# Substitutions in a minibinder against a TetR family regulator

The target is a TetR family transcriptional regulator from Nocardiaceae.

Target sequence: MARREEEAKDGRSYGGLSREQRVAQRQTRLIDAALELFGTQGYAATSIERLCAVANVSTRSFYEDMGSREALLIALVNRITSRAVERALESLAKTENEPLSTRVVEGFRAYLAVTCADQRSARVCYVEVVGVSPAVEEWRTEQRRLLSALLVSEAERGVERGEAKPRRFDLFGLAVIGAVNSLAQELVHSTKPDSVVTLDEICDEIAYLVHAGLVYT

Starting binder sequence: MRKPVRGERELMEKLERYIKELRRLVREAKAGAKRGETRTAEDLYKEQELSQYEMMLRFLRARLR

This is the structural model for those sequences.
């Protein structure tokens, strides 16, 4: 879908926007263009010139407001995953009185429902972000460590509640997050017409792994 | 109010350190913007991370009620 420059509502005036507000508007347009282009033709195939054309932003503004394609990729993925974390935390709060395995599984379902909401989001979050650069890999690693730590905290709360026995939950967390990423990548690669892998199917497999990992004594 | 389990305490402590540093960086970026410096994508996603980490910390603290 072609995008046109977004102006102030009803077109009454642009003279009231601060410089900071104008930068934020251009950054939003660039992130939206990145979702379209990185999410369809891929990160490596997308030039700064193409991003700017789609976003209706000058190349000078791109360098001033965004800096690089790598920074733009991180900003895009982080926007999606921050909302995914929000939904996962809401799910954990809503399921506070459910069994541990239910709380963990529903948290992952809520997270994946956001990141895999459409093919573009899933592709940028699980495929295009991988192996871009040392800086992007470092950022990815820290984000995964935070998610793993949240999972570990849930598991240890489950131990306090008598729902699980103590064990190396840090390794459990790393293994589950790794499996989630691998399954989400498979979902992205299976969007062709003759694919049979669905979001529900990968969530079911995650559920089996989580349940087995928490119940096994 | 109950005590956090070890994993909760460790994650909360990590988030508190990250939030403190991110607040400093966001303040510096805002001060730079007032001096006419342009905010970058790095400044943008640091604000996004700050918001996310504050949300995670609030969630963890609420569970200690």
């Amino acid at each position: 879908m072609a995008r046109r420059e977004e102006e102030a509502k009803d077109g009454r005036s642009y003279g009231g926007l601060s410089r900071e507000q104008r930068v934020a508007q251009r950054q939003t347009r660039l992130i939206d263009a990145a979702l379209e282009l990185f999410g369809t033709q891929g990160y490596a195939a997308t030039s700064i010139e193409r991003l700017c054309a789609v976003a209706n932003v000058s190349t000078r503004s791109f360098y001033e407001d965004m800096g690089s394609r790598e920074a733009l990729l991180i900003a895009l993925v982080n926007r999606i995953t921050s909302r995914a974390v929000e939904r996962a935390l809401e799910s954990l709060a809503k399921t506070e009185n459910e069994p541990l395995s239910t709380r963990v599984v529903e948290g992952f379902r809520a997270y994946l429902a956001v990141t895999c909401a459409d093919q573009r989001s899933a592709r940028v979050c699980y495929v295009e972000v991988v192996g871009v650069s040392p800086a992007v890999e470092e950022w990815r690693t820290e984000q995964r460590r935070l998610l793993s730590a949240l999972l570990v905290s849930e598991a240890e709360r489950g131990v306090e509640r008598g729902e699980a026995k103590p064990r190396r939950f840090d390794l459990f967390g790393l293994a589950v997050i790794g499996a989630v990423n691998s399954l989400a990548q498979e979902l992205v690669h299976s969007t062709k017409p003759d694919s049979v892998v669905t979001l529900d199917e990968i969530c079911d497999e995650i559920a089996y792994l989580v349940h087995a990992g928490l119940v096994y004594t | 109010m109950r005590k956090p389990v070890r994993g909760e305490r460790e994650l909360m402590e990590k988030l508190e350190r990250y939030i403190k540093e991110l607040r400093r960086l966001v303040r510096e970026a805002k001060a730079g913007a007032k001096r006419g410096e342009t905010r970058t994508a790095e400044d943008l996603y640091k604000e996004q991370e700050l918001s996310q980490y504050e949300m995670m910390l609030r969630f963890l603290r609420a569970r200690l009620r």

Every structure and outcome here is a computed prediction, with nothing measured in a lab.

## Trial 1: T to Q at position 40

The binder's T40 sits in the loop just before its second helix, where it only grazes the target's Q27, E64 and D65. Following the change to glutamine, the complex shows essentially unchanged predicted binding.

Q40 brushes the target from Y63 to M66 without forming a firm contact, so its extra reach seems to add little. The starting design remains the running best.

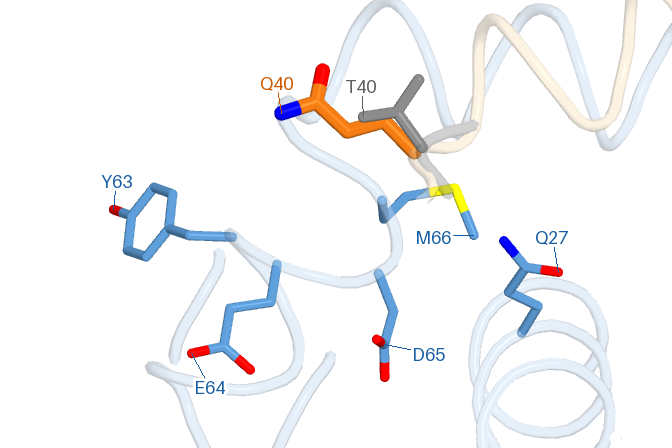
T to Q at position 40, with the old side chain in gray, the new one in orange, and target Q27, Y63, E64, D65 and M66 in blue. The close-ups each come from a single predicted structure, whose polar contacts are dashed; the text counts only contacts that most of the models share.

## Trial 2: T to N at position 40

The same lightly engaged threonine now becomes asparagine, a shorter amide. This substitution has a neutral influence on predicted binding.

N40 skims the target's E64 and D65. Elsewhere, binder Q48 gains contacts with target A75 and N78, while binder A41 loses a backbone hydrogen bond to target D65. These changes may offset each other, and T40 stays.

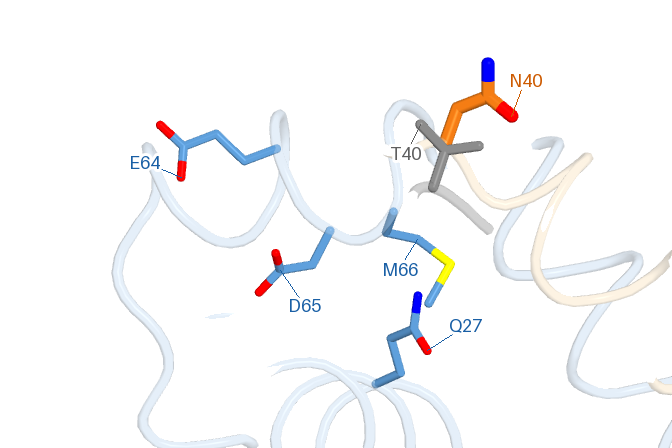
T to N at position 40, beside target Q27, E64, D65 and M66.

## Trial 3: F to Y at position 59

F59, late in the binder's second helix, rests against the target's hydrophobic L89, L92 and A93. As far as predicted binding goes, tyrosine here is beneficial.

Y59 keeps that packing, extends it to target L150 and E154, and hydrogen-bonds to target R103 and E154. Tyrosine probably suits this site because the ring covers a greasy patch while the hydroxyl, both a donor and an acceptor, engages the charged rim. The design with Y59 becomes the running best.

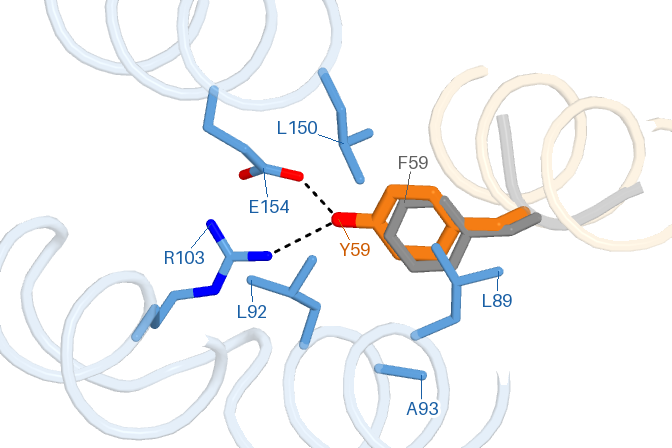
F to Y at position 59, among target L89, L92, A93, R103, L150 and E154.

## Trial 4: T to Y at position 40 and Y to T at position 59

The binder's T40 lightly touches target Q27 and D65, while its Y59 combines ring packing with hydrogen bonds. Following this exchange of side chains, the complex shows severely impaired predicted binding.

Y40 finds no stable partner, and T59 retains only the contact with target L89. Losing the ring and its hydrogen bonds at position 59 is the likeliest cause, though neither substitution is tested alone. Both are discarded.

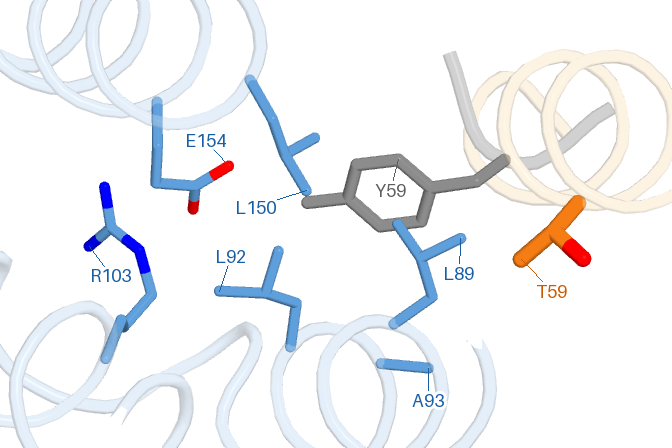
Y to T at position 59, with target L89, L92, A93, R103, L150 and E154.

## Trial 5: Q to E at position 48 and M to F at position 56

On the binder's second helix, Q48 hydrogen-bonds to target N78 and leans on R79, while binder M56 lies against target V85, L89 and L150. Together, these substitutions strongly disfavor predicted binding.

E48 loses the hydrogen bond and forms no salt bridge with target R79. F56 touches the same residues as the methionine did, although a rigid ring may fit them less comfortably. Farther away, binder E8 loses its salt bridge to target R157. Either substitution could be responsible, and neither is kept.

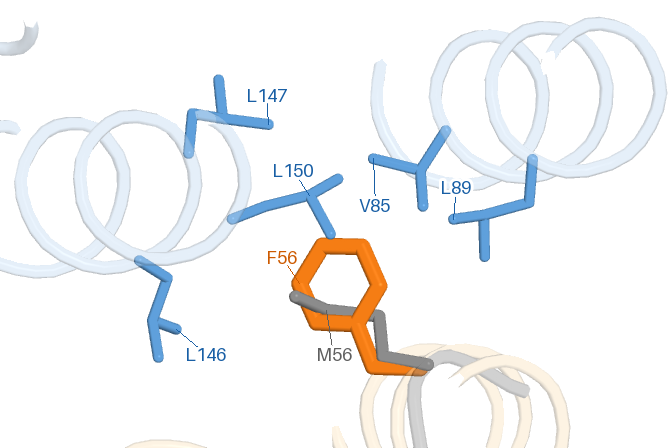
M to F at position 56, near target V85, L89, L146, L147 and L150.

## Trial 6: R to F at position 6 and E to I at position 8

At the start of the binder's first helix, R6 and E8 form salt bridges with the target's E156 and R157, respectively. For predicted binding, making both hydrophobic is highly detrimental.

F6 settles against target A149 and I8 against target S153. Both salt bridges disappear, and binder V5 loses its packing against E156 and R157. The new nonpolar contacts appear to be a poor trade for matched charges, so the running best stands.

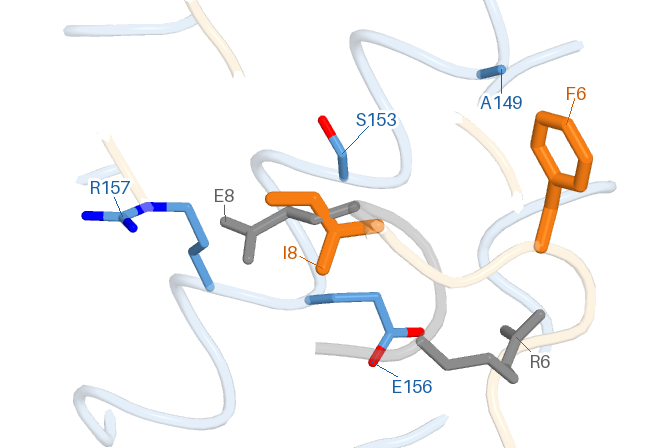
R to F at position 6 and E to I at position 8, with target A149, S153, E156 and R157.

## Trial 7: R to L at position 6

This time only binder R6, the partner of target E156, changes. With leucine in its place, the complex shows impaired predicted binding.

L6 hardly reaches E156, and the binder's K3, V5 and E8 each lose a contact with target R157. This suggests that the arginine's salt bridge helps hold the neighboring segment against the target. R6 stays.

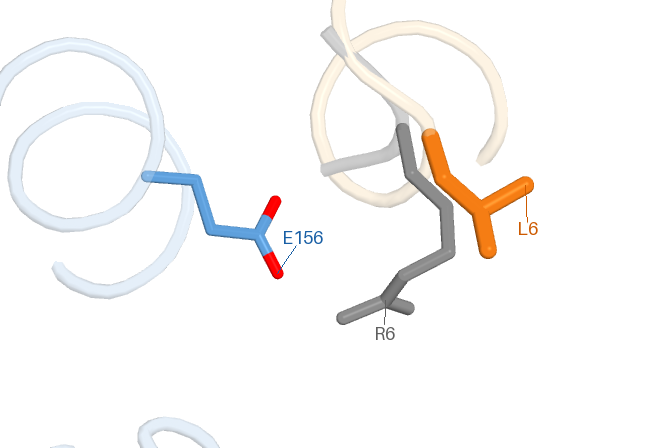
R to L at position 6, next to target E156.

## Trial 8: Y to L at position 18

Y18, in the binder's first helix, hydrogen-bonds to target E142 and lies against both E142 and L146. Leucine here has little influence on modelled binding.

L18 keeps only the contact with L146. The hydrogen bond therefore looks dispensable, at least while some hydrophobic packing remains. The running best retains Y18.

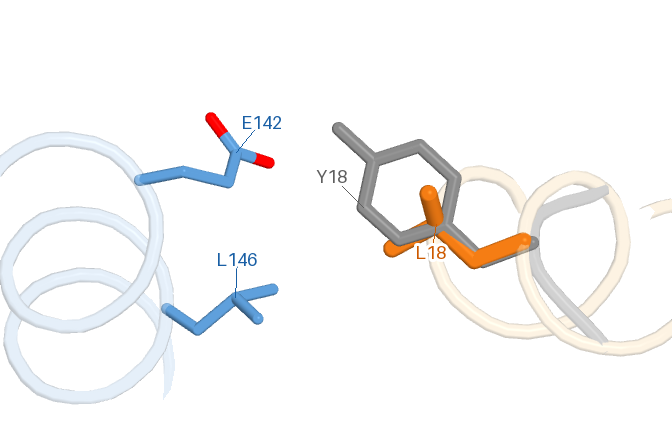
Y to L at position 18, beside target E142 and L146.

## Trial 9: Q to V at position 52

Midway along the binder's second helix, Q52 hydrogen-bonds to target S82 and sits against S82 and V85. In terms of predicted binding, a change to valine is neutral.

V52 cannot make the side-chain hydrogen bond but still touches both residues, hinting that covering this surface matters more than bonding to it. The substitution is not carried forward.

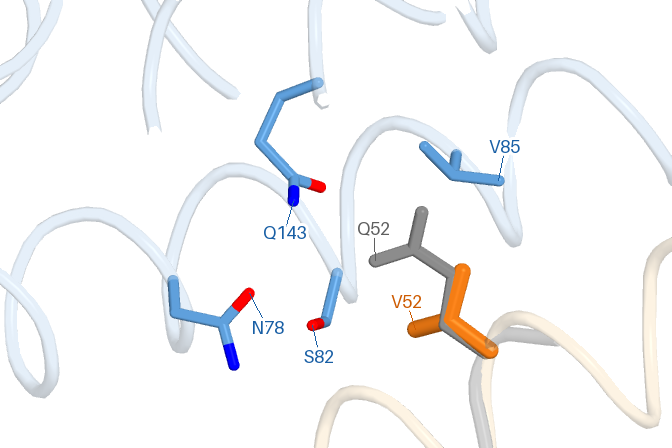
Q to V at position 52, with target N78, S82, V85 and Q143.

## Trial 10: Q to K at position 52

The same binder glutamine, over target S82 and V85, now becomes a positively charged lysine. Following this substitution, predicted binding is about the same.

K52 preserves the packing and hydrogen-bonds to target N78 and Q143 instead of S82. Glutamine, valine and lysine all cover S82 and V85, which may be why they fare alike. Q52 stays.

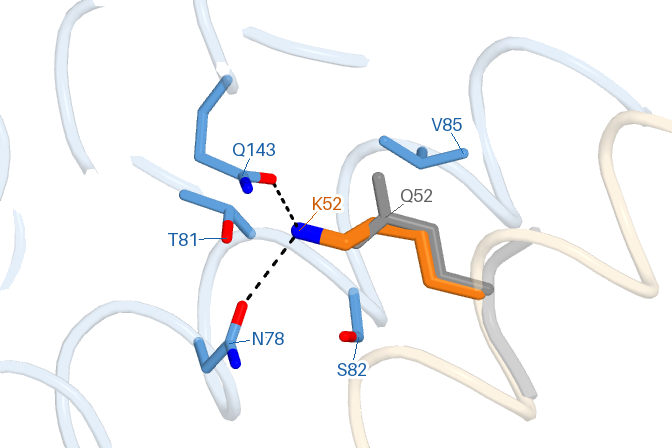
Q to K at position 52, among target N78, T81, S82, V85 and Q143.

## Trial 11: L to Y at position 15 and E to Y at position 49

L15, in the binder's first helix, has no lasting contact with the target, while E49, in its second, hydrogen-bonds to target W139. Placing tyrosine at both positions heavily disfavors predicted binding.

Y15 meets target A149, and Y49 lies against target W139 and E142. However, the binder shifts on the target, and its K3, G7 and E8 lose polar contacts with target E156 and R157. The added bulk may force that move, though the two rings' effects cannot be separated. Neither is kept.

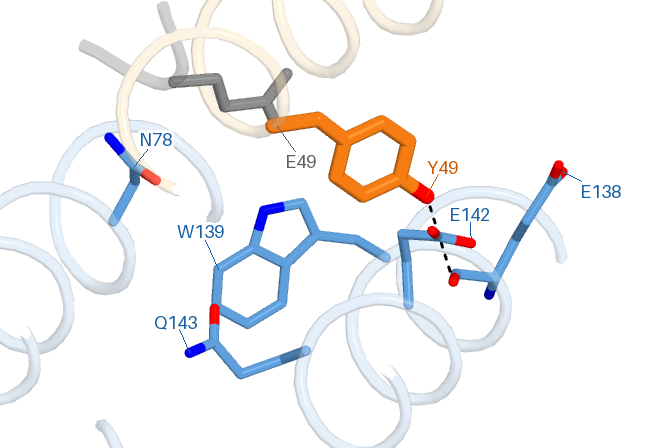
E to Y at position 49, near target N78, E138, W139, E142 and Q143.

## Trial 12: R to N at position 2 and Y to W at position 18

R2, in the binder's opening loop, lies near another positive charge, target R157. Binder Y18 contacts target E142 and L146. As far as predicted binding goes, this pair of substitutions is detrimental.

N2 removes the possible repulsion but makes no stable contact, and W18 only grazes E142 and L146. Binder K14 also loses its packing with L146, and binder Y53 its hydrogen bond to target Q143. Since leucine is tolerated at position 18, poor packing by tryptophan is a more plausible cause than the missing hydroxyl, but N2 may contribute. The running best is unchanged.

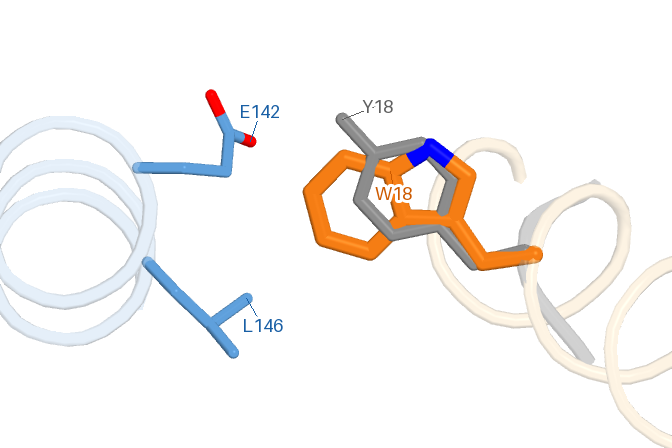
Y to W at position 18, beside target E142 and L146.

## Trial 13: R to G at position 39

R39, in the loop between the binder's helices, forms a salt bridge with target E20. After glycine replaces it, the complex shows much the same predicted binding.

G39 gives up the bridge and only brushes target E64 and D65. This charge pair seems to contribute little, or perhaps added flexibility makes up for its loss. The substitution is not adopted.

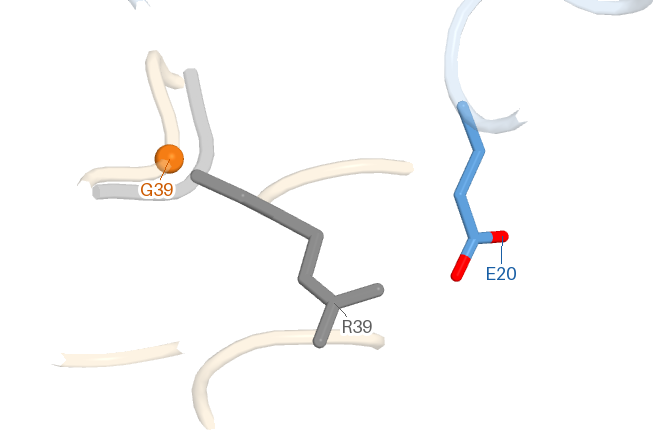
R to G at position 39, with target E20.

## Trial 14: L to W at position 11

L11, in the binder's first helix, nestles against target A149 and L150. Tryptophan in this part of the interface strongly disfavors predicted binding.

W11 touches target L146 and A149 but no longer L150. Binder R6 loses its salt bridge to target E156, and binder K3 and V5 lose contacts with target R157. The large ring probably fits poorly and displaces the start of the helix. L11 stays.

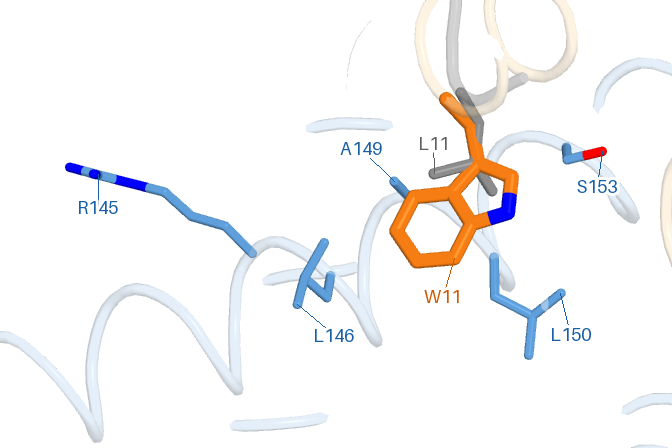
L to W at position 11, among target R145, L146, A149, L150 and S153.

## Trial 15: R to E at position 63

Near the end of the binder's second helix, R63 forms a salt bridge with target E154 but also sits close to the positive target R103. For modelled binding, reversing its charge is detrimental.

E63 pairs with target R157 instead and lies near the negative target E96. Each charge thus meets both attraction and repulsion, so the contacts alone do not explain the preference. R63 is retained.

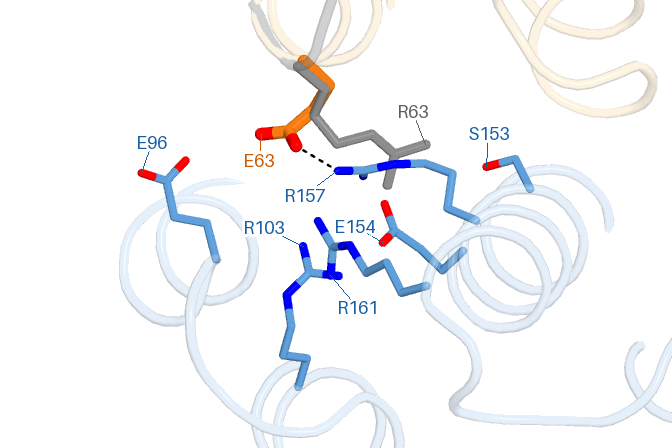
R to E at position 63, with target E96, R103, E154 and R157.

## Trial 16: R to F at position 39 and A to G at position 41

Binder R39 pairs with target E20, and A41, at the start of the binder's second helix, rests on target M66 and A71. Following both substitutions, the complex shows improved predicted binding.

The new contacts at these positions run through the main chain. The backbone of F39 hydrogen-bonds to target Q27, and that of G41 to the backbones of target D65 and M66. Nearby, binder E37 gains a backbone hydrogen bond to target R19. Removing alanine's methyl group may let the chains approach more closely, but neither substitution is tested alone, so the credit belongs to the pair. Both join the running best.

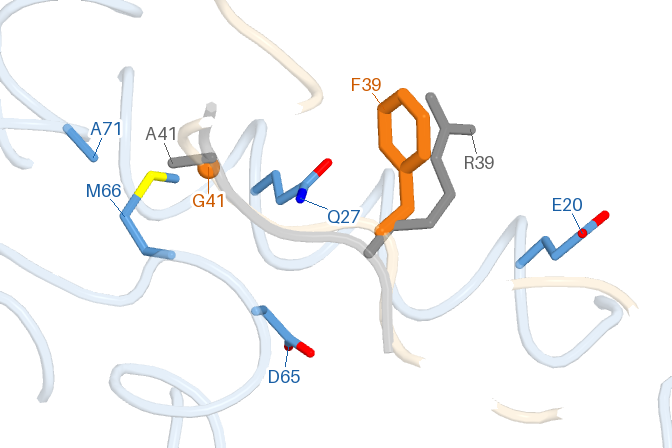
R to F at position 39 and A to G at position 41, near target E20, Q27, D65, M66 and A71.

## Trial 17: L to I at position 60

L60, on the binder's second helix, makes only glancing contact with target L150 and S153. Isoleucine here has a neutral influence on predicted binding.

I60 has no consistent target partner, as might be expected of a conservative change at the edge of the interface. L60 stays.

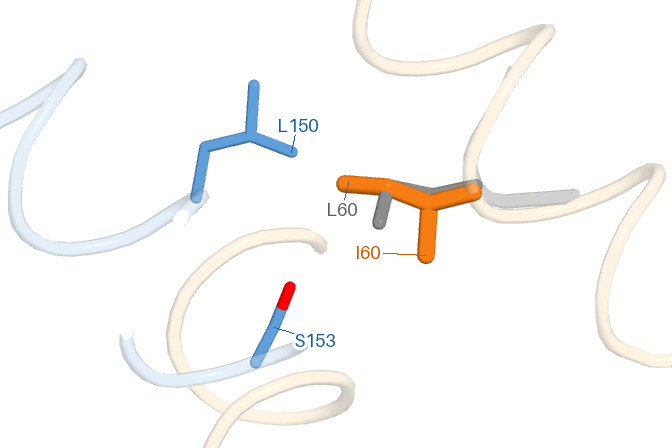
L to I at position 60, beside target L150 and S153.

## The resulting design

The best design overall carries R to F at position 39, A to G at position 41 and F to Y at position 59. Its predicted binding is far better than the starting design's, and its interface is modelled with confidence.

Final binder sequence: MRKPVRGERELMEKLERYIKELRRLVREAKAGAKRGETFTGEDLYKEQELSQYEMMLRYLRARLR

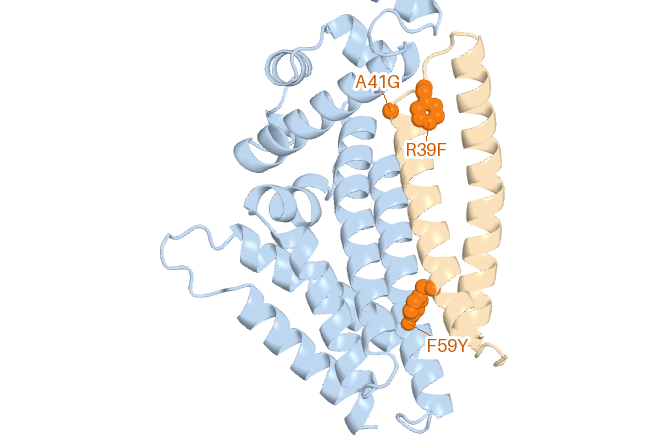
The whole final complex, with the target in pale blue, the binder in pale orange, and side chains that differ from the start as orange spheres.

## What this target wants from a binder

The clearest predicted preference is for tyrosine at binder position 59, where a ring can cover target L89, L92 and A93 while its hydroxyl reaches R103 and E154. At the other end of that helix, the predictions favor binder F39 and G41 together, with backbone hydrogen bonds to target Q27, D65 and M66.

They also favor matched charges along the target's E154, E156 and R157, supplied by binder R63, R6 and E8, and a moderately sized hydrophobic residue, binder L11, against target A149 and L150. Binder positions 40, 52 and 60 tolerate the single substitutions tried, and position 18 accepts leucine as well as tyrosine.

The predictions argue against hydrophobic replacement of binder R6, alone or with E8, against charge reversal at position 63, and against tryptophan at position 11. Threonine at 59, glutamate at 48 and bulkier aromatics at 15, 18, 49 and 56 are also suspect, although each appears only in a paired substitution. Overall, the predictions favor side chains that add contacts while leaving the surrounding packing and the salt bridges to target E154, E156 and R157 in place.